Designing an antibody Fv against the RQC P-site tRNA stabilizing factor

How does an antibody grip a surface where charged and polar side chains, all at ease in water, are mixed with a few hydrophobic ones? Burying a polar group costs energy unless the binder supplies a partner for it. That is the problem posed by this site on the RQC P-site tRNA stabilizing factor from the Terrabacteria group. All structures and binding effects here are inferred by computation, not observed.

The target sequence, which may be one domain of the protein: MRLDKFLKVSRLIKRRTVANEVSDTGRVFVNGNPAKPAKQVKEGDVIRIEYANRAVTAKILKVPANNVSVQEAPTLYEIIE

The starting Fv: VH: QVQLVQSGAEVKKPGASVKVSCKASGYNFTKSVINWMRQAPGQGLEWMGWIVPPRSETTYADKFQGRVTFTLDTSISTAYMELSRLRSDDTAVYYCARPFPSSSSDDDSDIWGQGTLVTVSS VL: DVVMTQSPLSLPVTLGQPASISCRSSQSLLDSDGNTFLHWYLQKPGQSPQLLIYEVSNRFSGVPDRFSGSGSGTDFTLKISRVEAEDVGVYYCMQASSVPLTFGQGTKLEIK

Here is the predicted structure of the unmutated complex.
Amino acid sequence: MRLDKFLKVSRLIKRRTVANEVSDTGRVFVNGNPAKPAKQVKEGDVIRIEYANRAVTAKILKVPANNVSVQEAPTLYEIIE
Amino acid sequence: QVQLVQSGAEVKKPGASVKVSCKASGYNFTKSVINWMRQAPGQGLEWMGWIVPPRSETTYADKFQGRVTFTLDTSISTAYMELSRLRSDDTAVYYCARPFPSSSSDDDSDIWGQGTLVTVSS
Amino acid sequence: DVVMTQSPLSLPVTLGQPASISCRSSQSLLDSDGNTFLHWYLQKPGQSPQLLIYEVSNRFSGVPDRFSGSGSGTDFTLKISRVEAEDVGVYYCMQASSVPLTFGQGTKLEIK
Repeated sequence: MRLDKFLKVSRLIKRRTVANEVSDTGRVFVNGNPAKPAKQVKEGDVIRIEYANRAVTAKILKVPANNVSVQEAPTLYEIIE
Repeated sequence: QVQLVQSGAEVKKPGASVKVSCKASGYNFTKSVINWMRQAPGQGLEWMGWIVPPRSETTYADKFQGRVTFTLDTSISTAYMELSRLRSDDTAVYYCARPFPSSSSDDDSDIWGQGTLVTVSS
Repeated sequence: DVVMTQSPLSLPVTLGQPASISCRSSQSLLDSDGNTFLHWYLQKPGQSPQLLIYEVSNRFSGVPDRFSGSGSGTDFTLKISRVEAEDVGVYYCMQASSVPLTFGQGTKLEIK
């Protein structure tokens, strides 16, 4: 699955944010390397998302074939910071 | 086999807090979110939020933000919902549920707890 | 928030006759992959809700084939081809396409 699709499907990039934490997604890393939206991701990959004042690090637990319900989305990854 | 079993009914005064337990058995507790819903007498179902085992990531419905806290004890496969500053309109049956369908689970069970009546009266 | 609107809210039916329940969402539930996370529940008197139909039209395990679901986008329908006494209760539609999860108001089915 493409990185950009996985981020959307998993809701790791949430549309609703606190205003003082809002930034454009500046940089996304897969396994420590800067990654383009088209990067293919798999189970076990580690995604790091850098925001203006914090970062989120997550391990991919499952890559679904397509979109999932909002209830399943958080089960696709584990926050590891 | 697959079950969510909740704690018993509670009677509380306004301003108090209540903590409802939800014990999971028969499946891998860490593979699915736990939803919390409530139903006031004669009313419809209302989603309160969810918690994601094992790291206890929570999402709360805006209506309950600041009054509700979800927690876990993964050693006993149990989720908790605590609602504070109770009002008379918090009188309801409270449910925990595991979502279906889930691509993370191999079982096809639709699982709701039996419900916990919380009565808030002066 | 996605508002789910059911009609009718009260549905008296003669045994053996068909019943139909409408559910409308305030915005499309169709996602970019063609999935629609719209579910139907029955809450029998004194019981927890139980799943009948998931993802618009799929019957949950053990649900009789007299129950069917249909619809797309914003308009959904639950049908019971021949109502039986055990079908009494409150029917809810629910969407799991966006947060918060939202339910319809419920449709109370009664035998008249």

Residues are numbered sequentially along each chain, not by an antibody numbering scheme. Each mutant is made from the running best and compared with it.

1. The starting Fv has no reliably modelled position on the target, so its contacts are unknown. If we introduce heavy-chain Pro101Leu in CDR-H3 and light-chain Ser98Glu in CDR-L3, should we expect the binder to improve? Prediction: Yes, improvement is expected, and both substitutions are carried forward. Heavy-chain Leu101 rests against target Glu72, while light-chain Glu98 grazes target Arg11 and Val70. Removing proline may let the loop settle, and an acid may suit the nearby arginine, but the effects cannot be separated here.

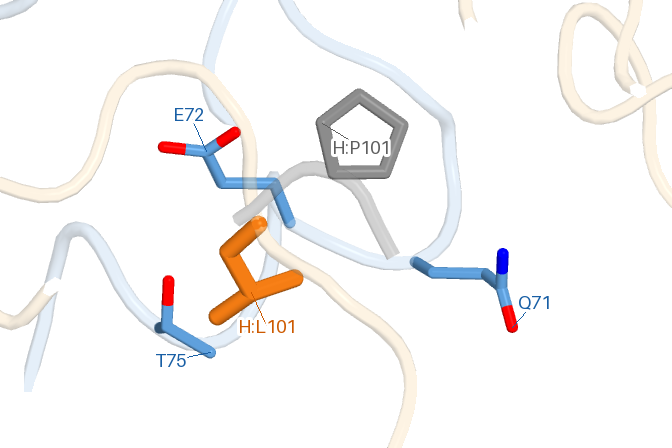
Heavy-chain Pro101Leu, with the old side chain in gray, the new one in orange, and target Gln71, Glu72 and Thr75 in blue. The close-ups each come from a single predicted structure, whose polar contacts are dashed; some don't hold up in repeat predictions, and the text doesn't count them.

2. Heavy-chain Pro54 in CDR-H2 has no lasting contact, while heavy-chain Leu101 lies against target Glu72. If Pro54Leu and the reversion Leu101Pro were made, would binding suffer? Prediction: No, it would hold steady, and the running best stays. Leu54 meets target Glu78 as position 101 loses its contact. Heavy-chain Arg55 trades a hydrogen bond to the target's Ile79 backbone for bonds to Pro74 and Tyr77. The gains and losses may cancel.

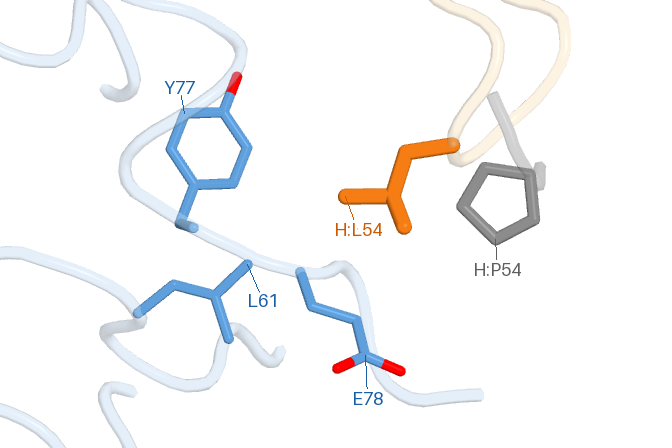
Heavy-chain Pro54Leu beside target Leu61, Tyr77 and Glu78.

3. Light-chain Asp33 in CDR-L1 forms a salt bridge with target Lys5, touches Asn66 and hydrogen-bonds to Asn67. Light-chain Met94 in CDR-L3 just reaches target Gln71. Do Asp33Gln and Met94Leu reduce affinity? Prediction: Yes, affinity seems to decrease, and neither is kept. Gln33 retains the bond to the target's Asn67 backbone but loses the side-chain bond and the salt bridge. Leu94 makes no regular contact, and light-chain Asn35 loses its own bond to target Asn67. A thinner polar network is a plausible cause.

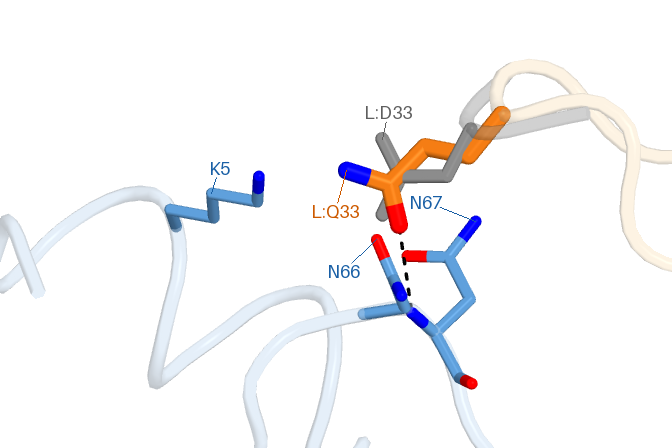
Light-chain Asp33Gln beside target Lys5, Asn66 and Asn67.

4. In CDR-L1, light-chain Ser32 hydrogen-bonds to target Lys8 and Asn67, and light-chain Asn35 to the backbone of that same asparagine. Do Ser32Asp and Asn35Ser compromise binding relative to the running best? Prediction: No, this is an improvement, and both are carried forward. Asp32 forms salt bridges with target Lys5 and Lys8 and still bonds to Asn67. Ser35 only brushes the target, and light-chain Asp33 gives up its salt bridge. Either charge pairing or the smaller residue at 35 could be responsible.

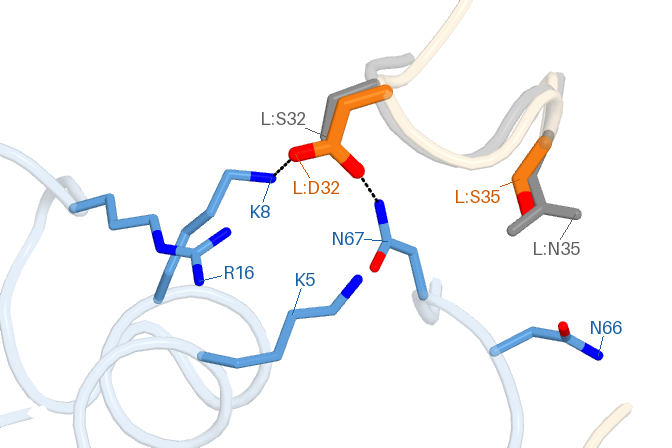
Light-chain Ser32Asp and Asn35Ser with target Lys5, Lys8, Arg16, Asn66 and Asn67.

5. Heavy-chain Asn35 in CDR-H1 hydrogen-bonds to target Gln71, and heavy-chain Leu101 leans on target Glu72. What are Asn35Ser and Leu101Lys in this chain likely to do to binding? Prediction: Likely nothing, so neither is adopted. Serine preserves the hydrogen bond, and lysine lies along target Glu72 and Thr75. Each seems able to do its predecessor's job, with lysine's methylene groups standing in for leucine.

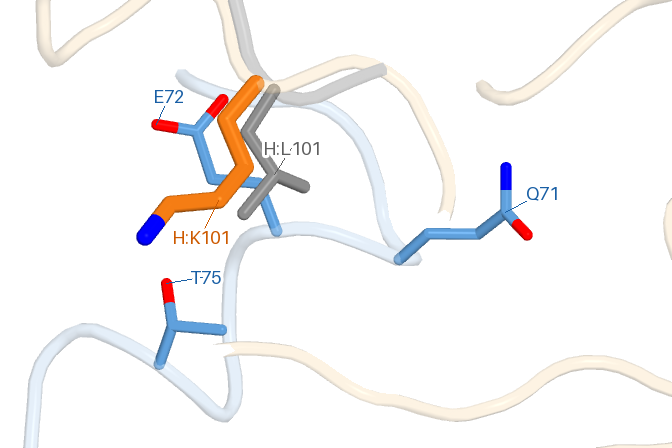
Heavy-chain Leu101Lys near target Gln71, Glu72 and Thr75.

6. Heavy-chain Arg55 in CDR-H2 bonds to the backbone of target Ile79 and forms a salt bridge with Glu81, while heavy-chain Pro54 remains unengaged. Would Pro54Leu with Arg55Tyr make the binder better? Prediction: Probably, yes, and both join the running best. Leu54 contacts target Glu78. Tyr55 lies along the target's strand at Tyr77, Glu78 and Ile79 and hydrogen-bonds to the Pro74 backbone. Covering the strand with a ring and a neighboring leucine may more than repay the lost salt bridge.

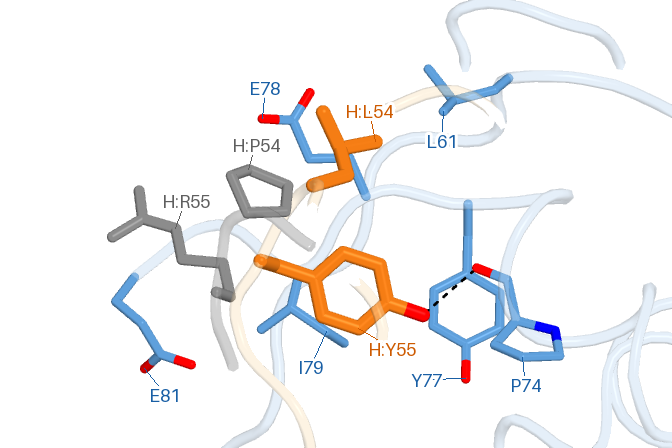
Heavy-chain Arg55Tyr and Pro54Leu with target Leu61, Pro74, Tyr77, Glu78, Ile79 and Glu81.

7. Light-chain Phe60 in CDR-L2 has no stable contact, and light-chain Val99 in CDR-L3 sits against target Val70. If we introduce Phe60Tyr and Val99Leu, should we expect improvement? Prediction: No, expect no meaningful change, and the running best stands. Tyr60 is likewise unengaged, and Leu99 still meets target Val70, apparently exchanging one adequate hydrophobic contact for another.

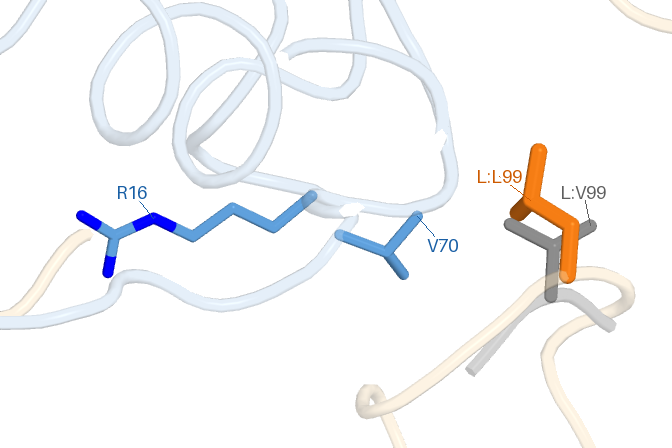
Light-chain Val99Leu near target Arg16 and Val70.

8. Heavy-chain Tyr55 covers the target's strand and bonds to its Pro74 backbone, while light-chain Leu101 in CDR-L3 presses against target Gln71. If Tyr55Phe and Leu101Asp were made, would binding suffer? Prediction: Yes, it would suffer greatly, and the mutant is dropped. Phe55 still covers the strand but lacks the bonding hydroxyl. Asp101 hydrogen-bonds to target Gln71, which loses its bond to heavy-chain Asn35. The missing hydroxyl, the cost of taking a carboxylate out of water, or both could explain the fall.

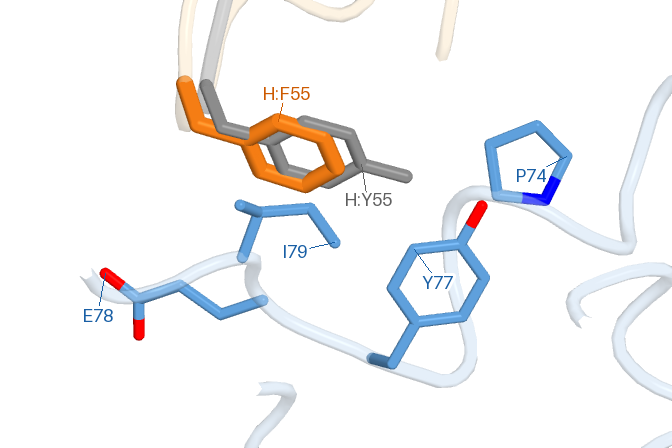
Heavy-chain Tyr55Phe beside target Pro74, Tyr77, Glu78 and Ile79.

9. In CDR-L1, light-chain Asp31 hydrogen-bonds to target Asn67, and light-chain Phe37 spans target Asn67, Val68 and Ser69. Do Asp31Leu and Phe37Ile reduce affinity? Prediction: Yes, affinity seems to decrease sharply, so both are discarded. Leu31 touches target Asn67 without bonding to it, and Ile37 reaches only Val68 and Ser69. Both substitutions take an interaction away from that asparagine, which may underlie the loss.

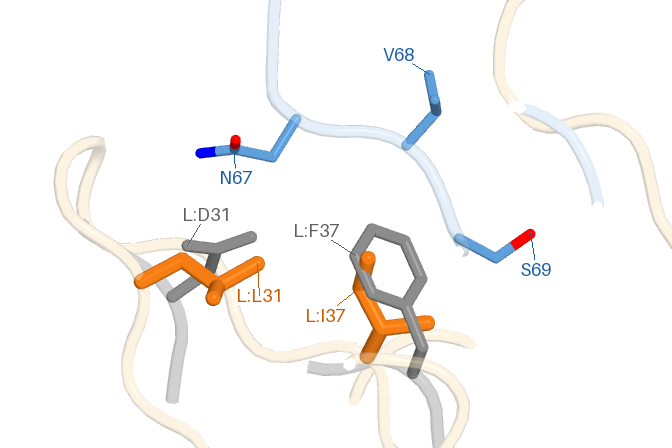
Light-chain Phe37Ile and Asp31Leu with target Asn67, Val68 and Ser69.

10. Light-chain Asp33 bonds to the side chain and backbone of target Asn67, and light-chain Ala96 in CDR-L3 pairs backbone to backbone with target Val70. Do Asp33Tyr and Ala96Tyr compromise binding? Prediction: Yes, severely, and neither is kept. Tyr33 touches target Lys5, Lys8, Val9 and Asn67, and Tyr96 meets target Ser69, but the hydrogen bonds at both positions vanish, along with others elsewhere. The bulky rings probably push closely fitted loops out of register.

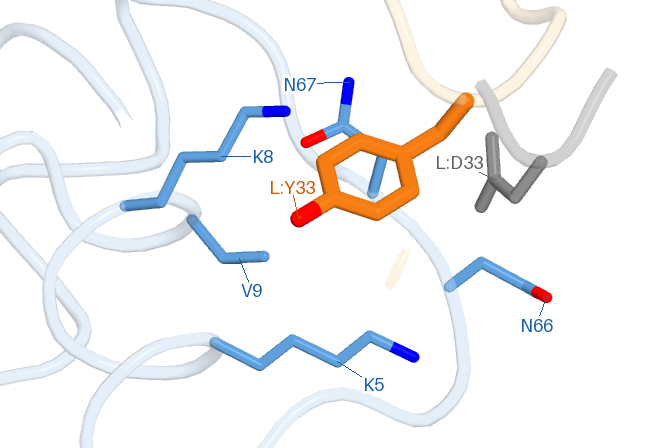
Light-chain Asp33Tyr with target Lys5, Lys8, Val9, Asn66 and Asn67.

11. Heavy-chain Lys31 in CDR-H1 skims target Thr75, while heavy-chain Tyr55 engages target Pro74 and the adjoining strand. What are Lys31Leu and Tyr55Gly likely to do to binding? Prediction: Likely diminish it, so the running best stays. Leu31 is as marginal as the lysine, and Gly55 holds none of the tyrosine's contacts. Losing the ring and its hydroxyl is the likelier cause, though this mutant does not isolate it.

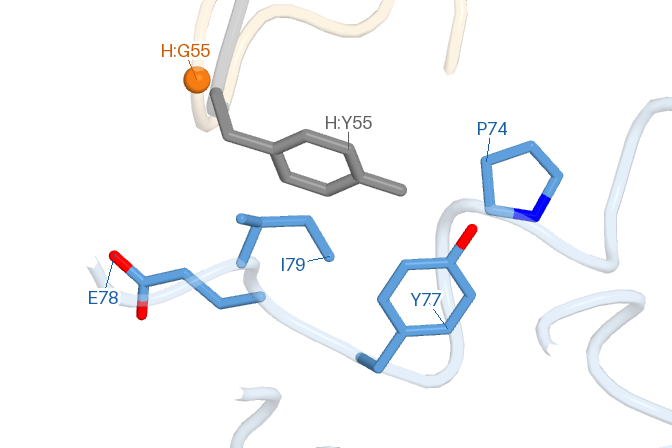
Heavy-chain Tyr55Gly beside target Pro74, Tyr77, Glu78 and Ile79.

12. Light-chain Phe37 lies across target Asn67 to Ser69, and light-chain Val99 meets target Val70. Would Phe37Glu and Val99Ile make the binder better? Prediction: Probably not; it looks worse and is set aside. Ile99 keeps the valine's contact. Glu37 gains a hydrogen bond to the target's Ser69 backbone but no longer reaches Asn67. A broad, uncharged ring seems to suit this stretch better than an acid does.

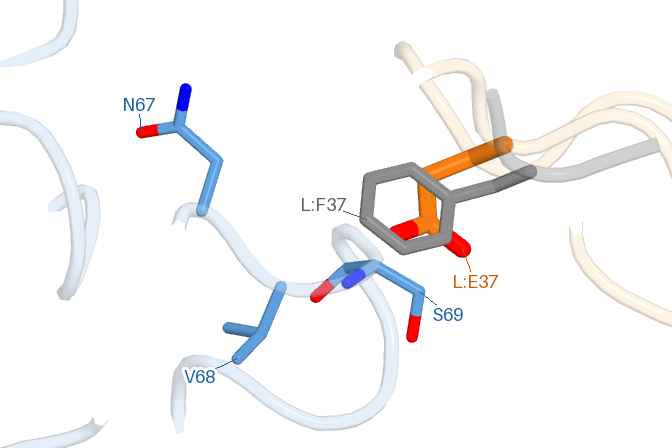
Light-chain Phe37Glu near target Asn67, Val68 and Ser69.

13. Heavy-chain Trp50 in CDR-H2 rests on target Val70 and Gln71, and heavy-chain Ser104 in CDR-H3 lightly touches target Lys62 and Glu72. If we introduce Trp50Met and Ser104Trp, should we expect improvement? Prediction: No, expect a decline, and both are left behind. Met50 keeps the same partners, while Trp104 contacts target Leu61 and Lys62 and hydrogen-bonds to Thr75. These contacts do not explain the decline.

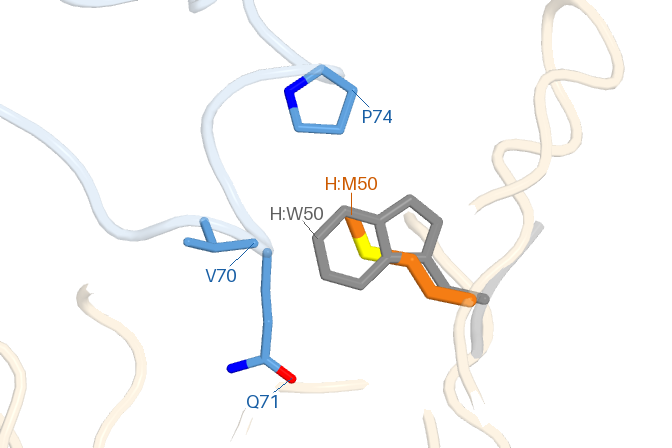
Heavy-chain Trp50Met beside target Val70, Gln71 and Pro74.

14. Heavy-chain Asp108 in CDR-H3 has no consistent partner on the target, and light-chain Val99 adjoins target Val70. If Asp108Asn and Val99Leu were made, would binding suffer? Prediction: No, it would hold steady, leaving the running best in place. Asn108 finds no partner either, and Leu99 again meets target Val70. The charge at 108 appears to matter little.

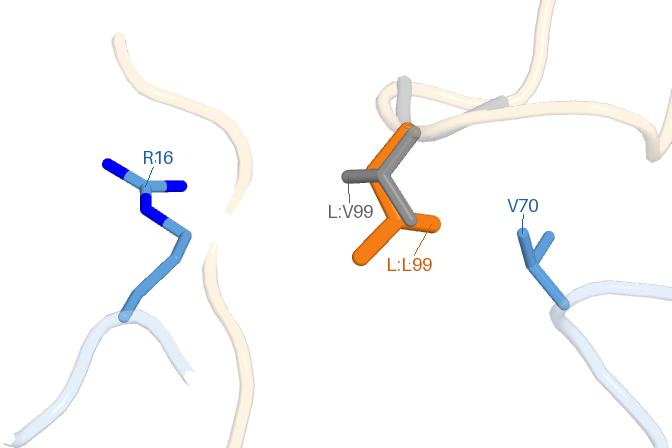
Light-chain Val99Leu with target Arg16 and Val70.

15. Heavy-chain Pro99 in CDR-H3 sits against target Gln71, and light-chain Val99 against target Val70. Do Pro99Tyr and Val99Tyr reduce affinity? Prediction: Yes, affinity seems to fall steeply, and the mutant is rejected. Each tyrosine keeps its predecessor's partner, so the contacts alone give no reason. Crowding by the rings, or a change in loop shape without proline, is possible.

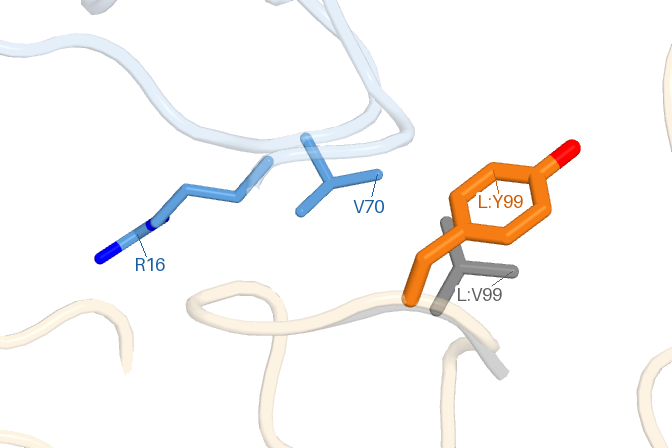
Light-chain Val99Tyr near target Arg16 and Val70.

16. Heavy-chain Trp50 covers target Val70 and Gln71, and light-chain Asp31 bonds to target Asn67. Do Trp50Leu and Asp31Tyr compromise binding relative to the running best? Prediction: No, the mutant roughly matches it, without replacing it. Leu50 touches only target Gln71, but light-chain Leu101 picks up Val70. Tyr31 rests on target Asn67 and hydrogen-bonds to Arg11 instead. The new contacts may offset those lost.

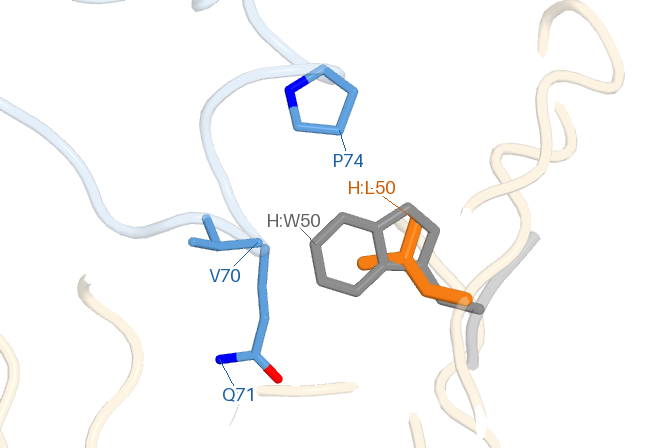
Heavy-chain Trp50Leu beside target Val70, Gln71 and Pro74.

17. Heavy-chain Leu101 contacts target Glu72, while light-chain Asp32 forms a salt bridge with target Lys8 and bonds to Asn67. What are Leu101Asn and Asp32Gly likely to do to binding? Prediction: Likely nothing, and neither is adopted. Asn101 still lies against target Glu72, while Gly32 scarcely reaches Asn67. The salt bridge thus looks dispensable, perhaps because water competes for both charges, unless Asn101 compensates.

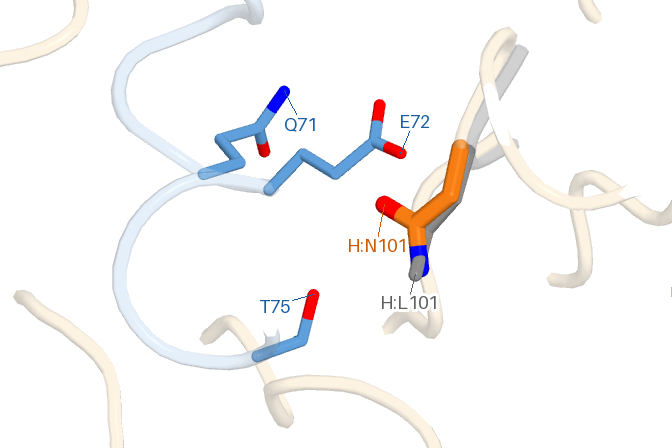
Heavy-chain Leu101Asn near target Gln71, Glu72 and Thr75.

Which design comes out best? Mutant 6 does, carrying heavy-chain Pro54Leu, Arg55Tyr and Pro101Leu with light-chain Ser32Asp, Asn35Ser and Ser98Glu. It is predicted to be far better than the starting Fv, and its interface is modelled with confidence.

Its sequence: VH: QVQLVQSGAEVKKPGASVKVSCKASGYNFTKSVINWMRQAPGQGLEWMGWIVPLYSETTYADKFQGRVTFTLDTSISTAYMELSRLRSDDTAVYYCARPFLSSSSDDDSDIWGQGTLVTVSS VL: DVVMTQSPLSLPVTLGQPASISCRSSQSLLDDDGSTFLHWYLQKPGQSPQLLIYEVSNRFSGVPDRFSGSGSGTDFTLKISRVEAEDVGVYYCMQASEVPLTFGQGTKLEIK

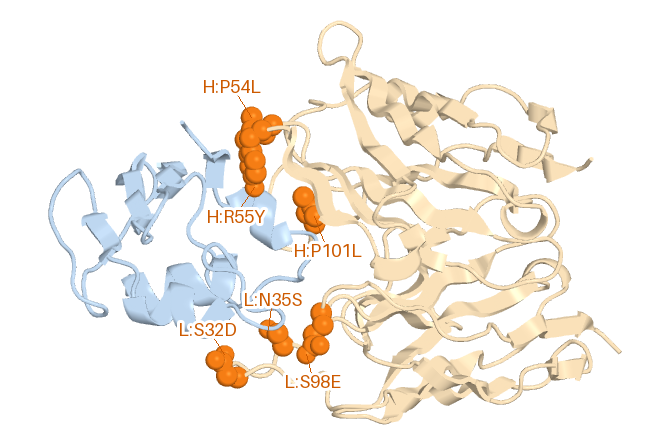
The final complex, with the target in pale blue, the binder in pale orange, and side chains that differ from the start as orange spheres.

What does this target want from a binder? Because substitutions come in pairs, lessons about single positions remain inferences. The predictions favor a close fit along target Asn67 to Glu72, extended onto the strand from Tyr77 to Ile79. Around target Asn67, they favor hydrogen-bonding side chains at light-chain 31 and 33, particularly aspartate at 33, and the flat ring of light-chain Phe37. On the strand, they favor heavy-chain Leu54 beside Tyr55, which offers both a ring and a hydroxyl.

Around target Val70 and Gln71, the preferred residues are mostly compact and nonpolar: light-chain Ala96 with its backbone bond, valine or leucine at light-chain 99, light-chain Leu101 and heavy-chain Pro99. Heavy-chain Trp50 adds cover, and a small polar residue at heavy-chain 35 supplies a hydrogen bond. Heavy-chain Ser102 and Ser103 bond to target Glu72, while heavy-chain 101 and light-chain 32 appear tolerant of change.

The predictions disfavor tyrosines crowded into the compact positions, acids in place of light-chain Phe37 or Leu101, and trimming heavy-chain Tyr55 or light-chain Phe37. Touching more of the target is not enough to improve predicted binding, especially when it costs backbone hydrogen bonds.